# Tuning a minibinder against a DUF2577 domain-containing protein

The starting design is a helical minibinder of 92 residues, and its target is a DUF2577 domain-containing protein. Every structure here, and every gain, loss or tie, is a computational estimate rather than a measurement.

Target sequence: MADPYKTLAVSIRDQIAGYTQTALSGLTTELGTITTTGLKLDHFKHEIQDYLVADFPVTLHLPEFHLLGTTTSPIDVEGNPAGASSTSQRMRFDFEAKELEGARADLAAGLLLGDRVVVLNLNGGNDVIVMCKVVSKDG

Starting binder: SQYEAQVARYAKMPNSDLIEILSALYDLARSPMSKEQLADFDKNVTPLFEMFKKLARESEGDEDKAGDIAELFILMETLLLLRLMEAIRANQ

Structure prediction before any mutation:
Amino acid sequence: MADPYKTLAVSIRDQIAGYTQTALSGLTTELGTITTTGLKLDHFKHEIQDYLVADFPVTLHLPEFHLLGTTTSPIDVEGNPAGASSTSQRMRFDFEAKELEGARADLAAGLLLGDRVVVLNLNGGNDVIVMCKVVSKDG
Amino acid sequence: SQYEAQVARYAKMPNSDLIEILSALYDLARSPMSKEQLADFDKNVTPLFEMFKKLARESEGDEDKAGDIAELFILMETLLLLRLMEAIRANQ
């Protein structure tokens, strides 16, 4: 009988096989918690104050949506004021679906006290990088 | 060894927590990918991640399977991070 755990492990290893081990040498992942003074890793006794936060491009896929609102401040094509302000009647603004390439997620600004995070350790622990938040269903 | 210590650590975590971590990494890895990269990723990687989730859910609370799940987690985590790094490097 095929062992599904071993079968999956082999399949994953096949996908890994094309990469050099140097790319991930000395790299580990851990969980940590954002504190008032720094980052506390689950398996390290001391807080880390000089951690880094990942900053990388994302592609946002915005669906069609609409907003309800008014216009008040006319602007020219460059975004500068272009006349006297007056408030329109309330109207619906319909927006087509849009893909925003090259957007940047500002993870650092979104880290709050008590947040659980996935952390990369590089260079034997010399560089500690917060990669993303983890949200537990039941905390 | 460091590997054995890692396996022991993950084996003590609920499988639901391991799924949540990998789901976050899965979404992270895809975020910088181009259309072509996503097509390859969805063909070759996504089915492996879905199988991990299936096995982890089926074995929740089963101490005899905790080590197997921990080793699969480490493998899946490695693959997701490699694909993330490849996508970032290729799109620079």

The binder's third and fourth helices cradle a mostly helical stretch near the target's N-terminus. Binder residues L48, M51, L55, I69, L72, L75, M76 and L79 form a hydrophobic bed for the target's Y5, L8, A9 and I12. Farther along helix 4, L82, R83 and E86 gather around target Y19.

Helices 1 and 2 face the target's strands and nearby loops. Binder R9 hydrogen-bonds to target H43, and binder Y10 to both the backbone and side chain of target T29. The binder's L28 nestles among target F56, M131 and C132, while its S31 pairs backbone to backbone with target T59. Each candidate is built from the best design so far, called the reference, and compared with it.

1. D68→H, in helix 4, leaves predicted affinity about the same. Histidine rests against target Y5 as aspartate does, which suggests that this contact needs no negative charge. Elsewhere, binder Y10 loses its hydrogen bond to the side chain of target T29, and binder E77 no longer nestles against that threonine. The starting design remains the reference.

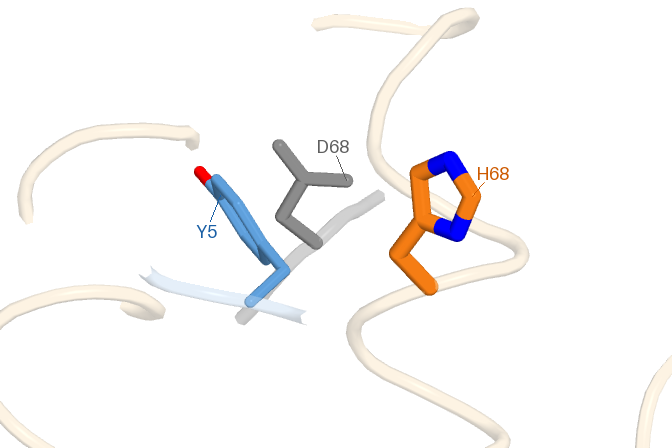
D68→H beside target Y5, with the old side chain in gray, the new one in orange and the target in blue. Dashes in these pictures mark polar contacts in a single prediction; the description keeps to bonds found in a majority of the models.

2. With E20→K in helix 2, the candidate ranks level with the reference. Glutamate only grazes the target's V134 to K137, and lysine only grazes S136, so the charge reversal probably happens too far out to matter. A backbone hydrogen bond appears between binder M33 and target H61, while binder Y10 loses its bond to the target's T29 side chain and binder L55 parts from target L8. The change is not kept.

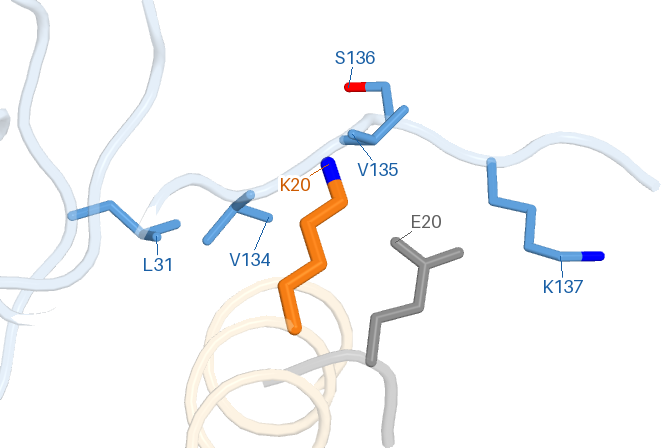
E20→K with target L31, V134, V135, S136 and K137.

3. E86→K, near the end of helix 4, is predicted to have little effect on binding. Glutamate lies against target Y19 and hydrogen-bonds to it, whereas lysine finds no lasting partner. Binder Y10 again loses its bond to the target's T29 side chain, and binder M33 and L38 pick up contacts with target H61. Either these compensate or the Y19 bond contributes little. The reference stays as it is.

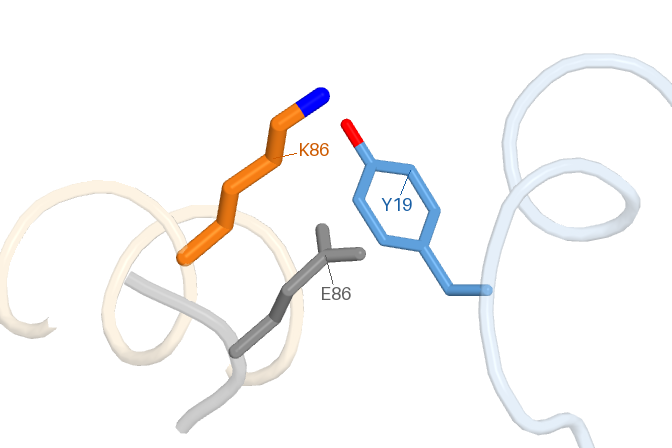
E86→K next to target Y19.

4. L25→F in helix 2, combined with I69→K and L75→I in helix 4, is expected to reduce affinity. In the reference, L25 brushes target V118, I69 leans on target Y5, and L75 sits among target A9, I12 and R13. The candidate cannot be placed reliably on the target, so its contacts are unknown. Extra bulk, a charge in a hydrophobic patch and a β-branched side chain in a helix could each do harm, but none can be singled out. All three are dropped.

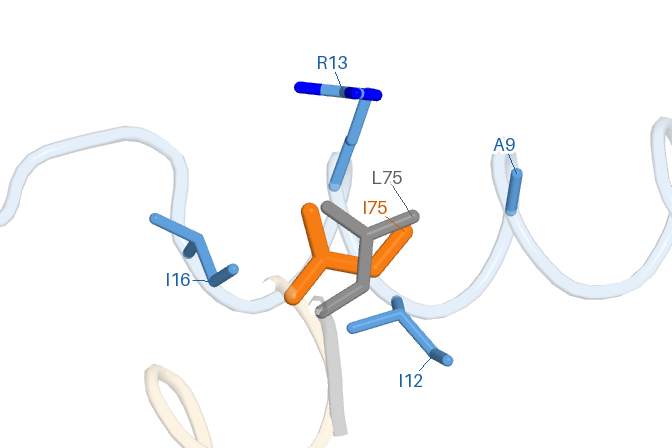
L75→I among target A9, I12, R13 and I16.

5. Predicted affinity holds steady with E20→H. The glutamate's faint contact with the target's C-terminal stretch gives way to no consistent contact at all, and binder Y10 loses its bond to the target's T29 side chain. Since acidic, basic and largely neutral side chains fare alike, position 20 appears permissive. The reference keeps its glutamate.

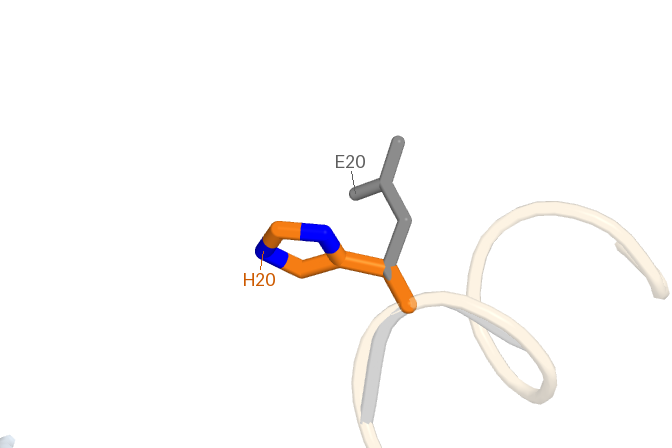
E20→H, with the old binder laid onto the new pose and no target residue near enough to draw.

6. N44→S, in helix 3, makes no real difference to the ranking and is left behind. Both small polar side chains only skim target Q15, so there seems to be little to gain or lose. The bond from binder Y10 to the target's T29 side chain disappears once more without an evident cost.

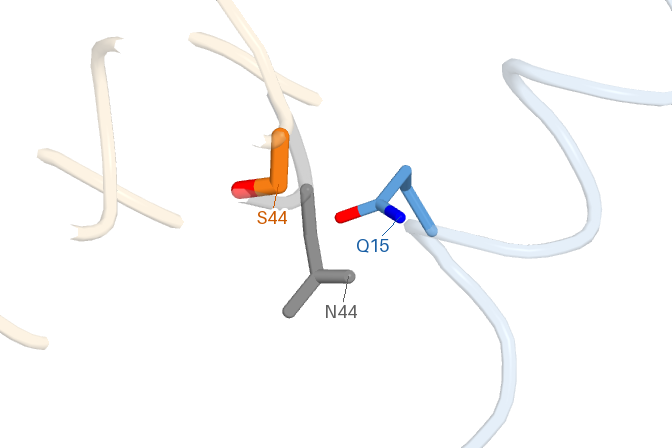
N44→S near target Q15.

7. E86→S is neutral for predicted binding. Serine still touches target Y19 but lacks the glutamate's hydrogen bond, and binder Y10 and E77 loosen their hold on target T29. Together with the lysine result, this suggests that the bond from position 86 is dispensable, as exposed hydrogen bonds often are when water can replace them. The reference is unchanged.

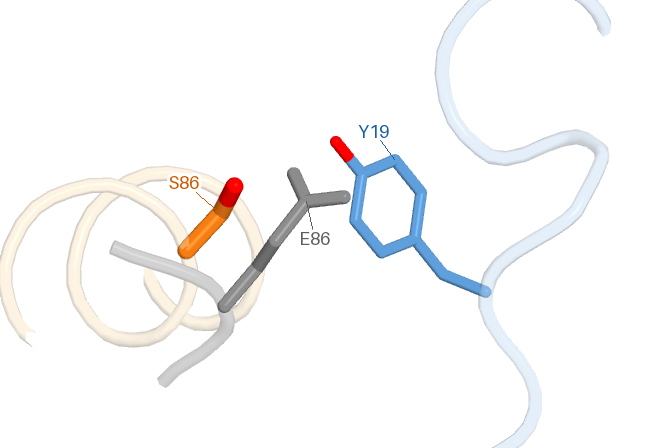
E86→S alongside target Y19.

8. R9→A, in helix 1, is predicted to weaken binding. Arginine lies along target H43 and hydrogen-bonds to it. Alanine has neither the reach nor the polar group for that role, which may explain the loss, though the candidate has no dependable binding pose to confirm it. Arginine stays.

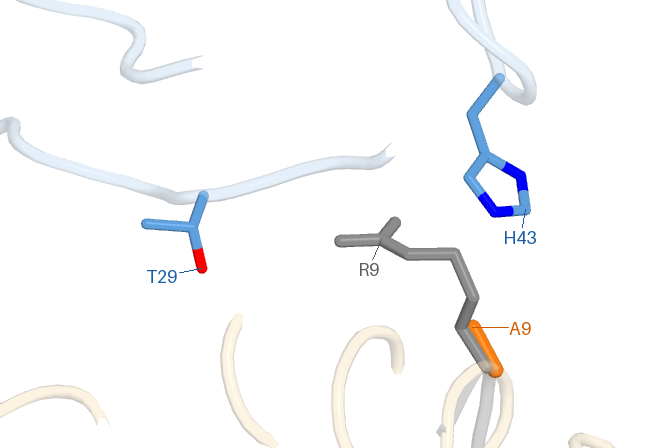
R9→A laid onto the earlier design's pose, with target T29 and H43.

9. The candidate carrying K65→R, in helix 4, ties with the reference. Arginine preserves the lysine's contact with target Y5 and adds a salt bridge to target D3. A charge pair near solvent may barely repay the cost of shedding water, which could be why it brings no clear benefit. The change is not carried forward.

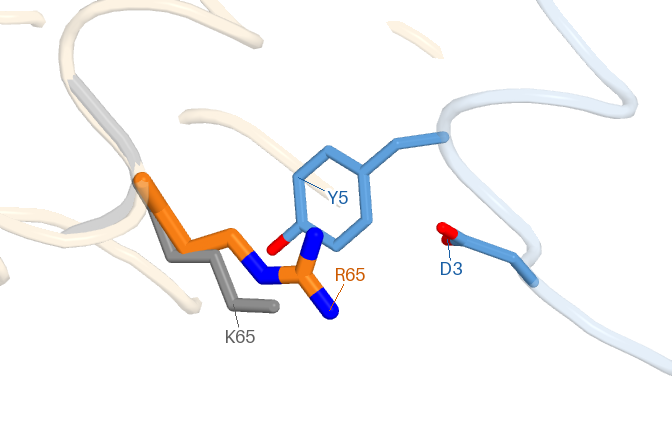
K65→R with target D3 and Y5, the old binder laid onto the new pose.

10. R9→K leaves the ranking essentially where it is. Lysine gives up the arginine's contacts with target H43 and forms a salt bridge with target E30 instead. Set beside the alanine result, this suggests that position 9 benefits from a long, positively charged side chain, with some freedom in its partner. The reference retains R9.

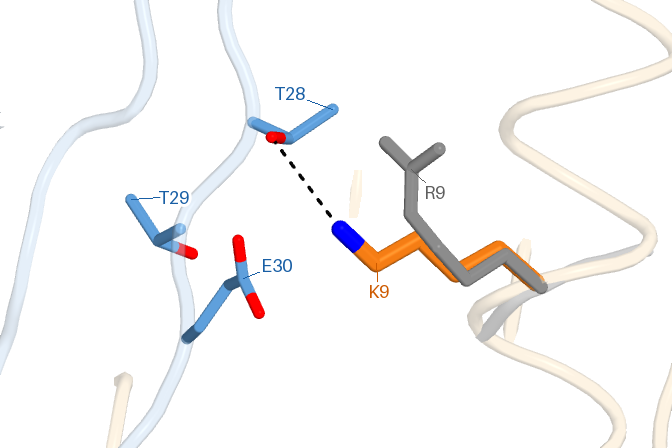
R9→K with target T28, T29 and E30, the old binder laid onto the new pose.

11. D68→N is expected neither to enhance nor to reduce affinity. Asparagine is close to aspartate in size and keeps the contact with target Y5. Elsewhere, binder L38 meets target H61, and binder R57 comes near the similarly charged target K137. Removing the charge at position 68 again seems to matter little, and the starting design is still the reference.

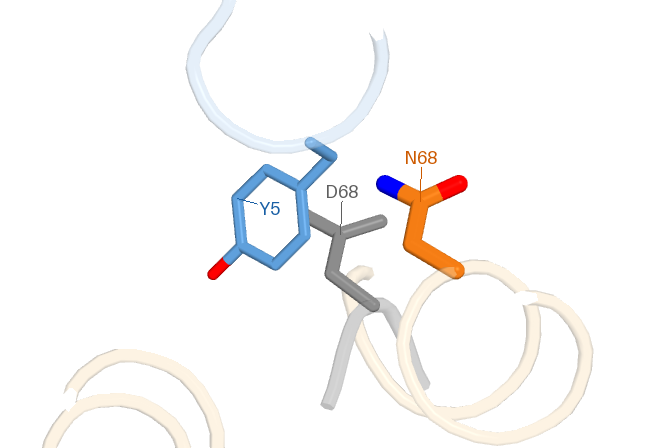
D68→N against target Y5.

12. L82→Q, in helix 4, is predicted to strengthen binding. Leucine makes nonpolar contacts with target I16, Y19 and L24. Glutamine settles against I16, A17 and T20 and hydrogen-bonds to the backbone of A17. That residue lies in a loop, where backbone groups are often free, so an amide plausibly suits the spot better than a hydrocarbon.

Other contacts shift too. Binder Q2 reaches target G26, and binder D17 meets target L31 while nearing the negative charge of target D42. Binder Y10 and E77 lose some contact with target T29, as binder E86 does with target Y19. This candidate becomes the reference.

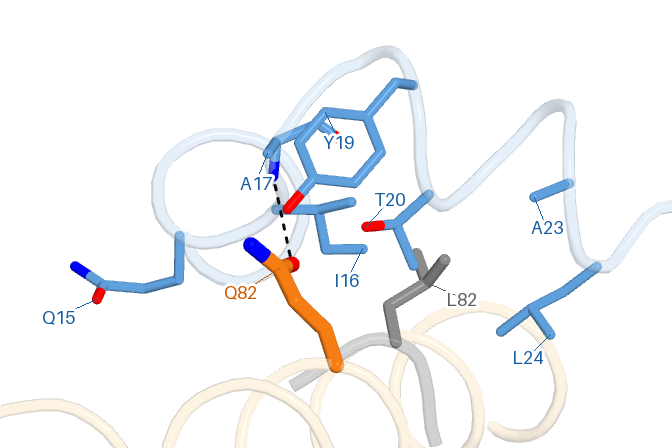
L82→Q amid target Q15, I16, A17, Y19, T20, A23 and L24.

13. Predicted affinity is lower with D68→E. Glutamate still touches target Y5, but its extra carbon carries the negative charge close to target D3. Repulsion is a reasonable inference, and it fits the earlier tolerance of histidine and asparagine. Other shifts may contribute, including lost contacts from binder D17 and I21 to target L31 and T29, respectively. Aspartate is retained.

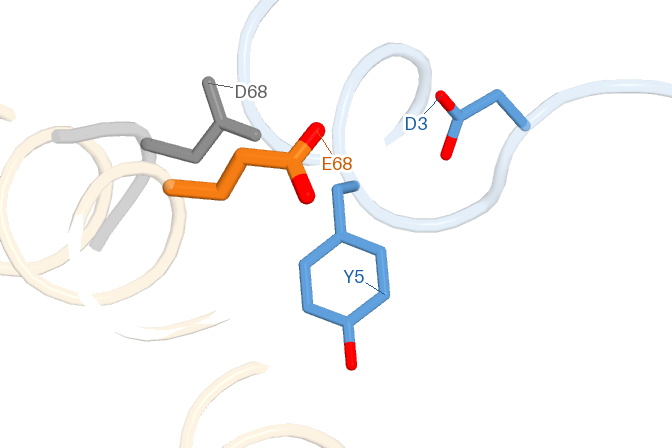
D68→E near target D3 and Y5.

14. M51→F, in helix 3, ranks far lower than the reference. Methionine rests on target L8, while the phenylalanine candidate yields no trustworthy arrangement of the complex. A rigid ring adapts less readily than methionine and may fit poorly in this particular design, but there are no new contacts to establish a cause. The candidate is set aside.

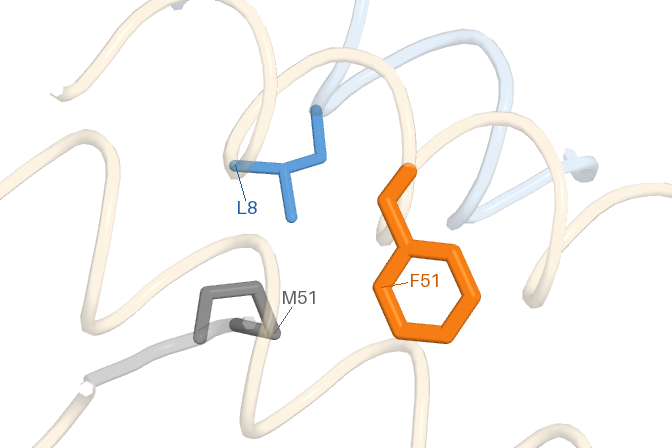
M51→F laid onto the earlier design's pose, beside target L8.

15. E77→D, in helix 4, is expected to enhance affinity. In the current reference, glutamate only brushes target L27 and T29. Aspartate sits snugly against T29, on a target strand, and hydrogen-bonds to it, while binder L81 regains contact with target L120. The shorter, less flexible side chain probably holds its carboxylate in a better place. D77 joins Q82 in the reference.

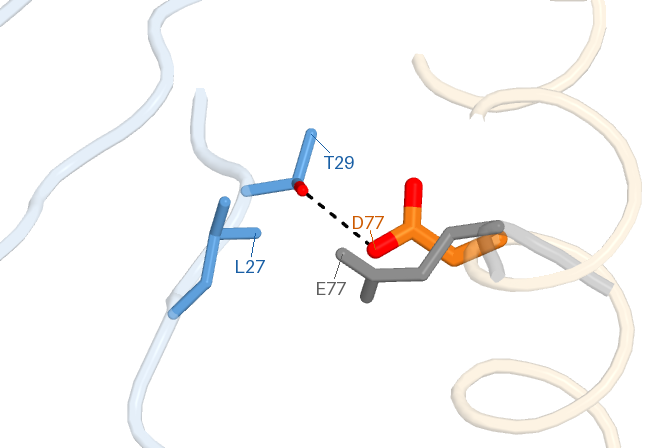
E77→D with target L27 and T29.

16. Combining M51→F with the helix 4 changes L75→F and I88→K gives a much lower predicted affinity. In the reference, M51 touches target L8, L75 fits among target A9, I12 and R13, and I88 lies against target F56 and P57. How the candidate sits is uncertain. Crowding at position 75 or a charge beside F56 could hurt, and M51→F has already fared badly alone, so the blame cannot be divided. The reference stands.

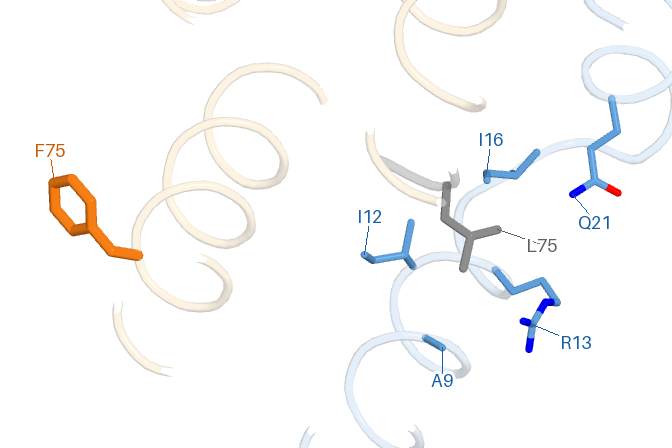
L75→F laid onto the earlier design's pose, with target A9, I12, R13, I16 and Q21.

17. With F52→I in helix 3, the candidate ranks lower. Phenylalanine hardly reaches target L8, whereas isoleucine contacts both L8 and I12, although binder L55 slips away from target P4. The contacts do not readily explain the result. Perhaps the ring supports the binder's own core. F52 is kept.

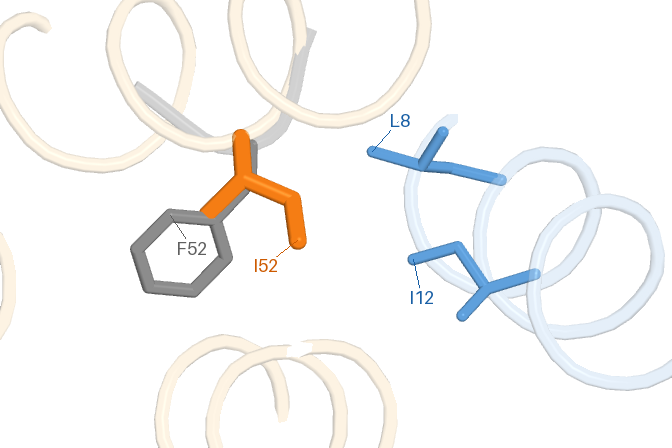
F52→I facing target L8 and I12.

18. Q2→H in helix 1, together with K35→S and M51→F in helix 3, gives a higher predicted affinity. Histidine keeps the glutamine's contact with target G26. Serine replaces the lysine's salt bridge to target E99 with backbone and side-chain hydrogen bonds to the same residue. Phenylalanine covers target L8, as methionine does, and also reaches P4. Meanwhile, binder Y10 and I21 lose contact with target T28 and T29, respectively.

The ring that fares so poorly in candidate 14 is accommodated here, suggesting that its effect depends on the rest of the sequence. No single change can take the credit, and all three enter the reference.

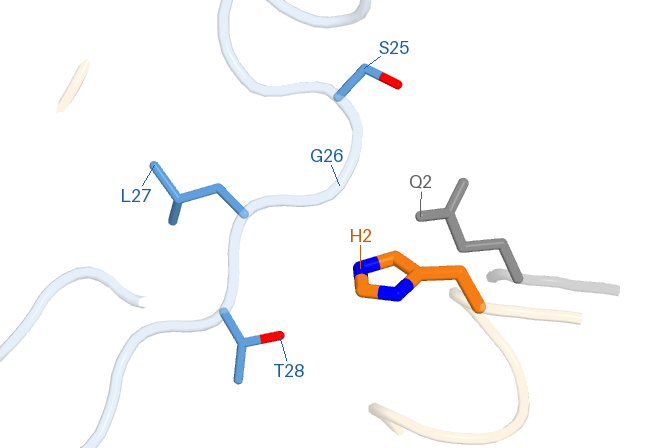
Q2→H beside target S25, G26, L27 and T28.

Candidate 18 is the best design overall. It carries Q2→H, K35→S, M51→F, E77→D and L82→Q, ranks far higher than the start, and has a confidently predicted interface.

Final binder: SHYEAQVARYAKMPNSDLIEILSALYDLARSPMSSEQLADFDKNVTPLFEFFKKLARESEGDEDKAGDIAELFILMDTLLLQRLMEAIRANQ

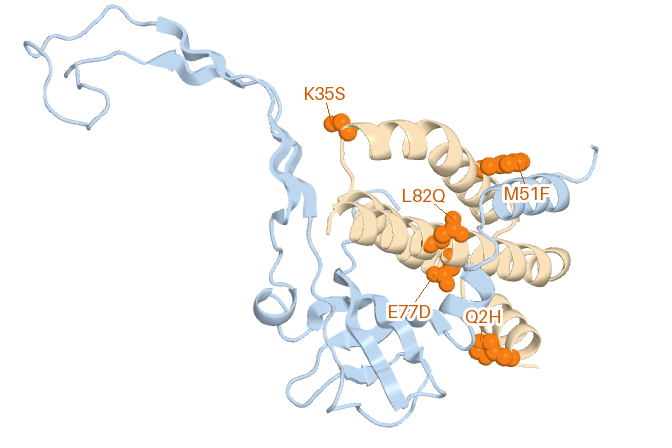
The whole final complex, with the target in pale blue, the binder in pale orange and the side chains that differ from the start as orange spheres.

Against this target, the predictions favor a hydrophobic cradle with well-placed polar groups beside it. Binder L48, L55, I69, L72, L75, M76 and L79 cover the target from P4 to I16, while binder I21, L25, L28, L81 and I88 meet nonpolar patches around target L31, F56, V118 and L120. The clearest predicted gains come from glutamine at position 82, which bonds to the target's backbone at Q15 and A17 and to T20 in the final model, and from aspartate at 77, facing target T29. Position 9 favors arginine or lysine over alanine, and position 52 favors phenylalanine over isoleucine. H2, S35 and F51 are supported only as a set.

The predictions argue against glutamate at binder position 68, near target D3, against introducing F51 alone, and against combinations that reshape L75 while putting lysine at 69 or 88. The changes tried at positions 20, 44, 65 and 86 make little difference, even when they add a salt bridge or remove a hydrogen bond.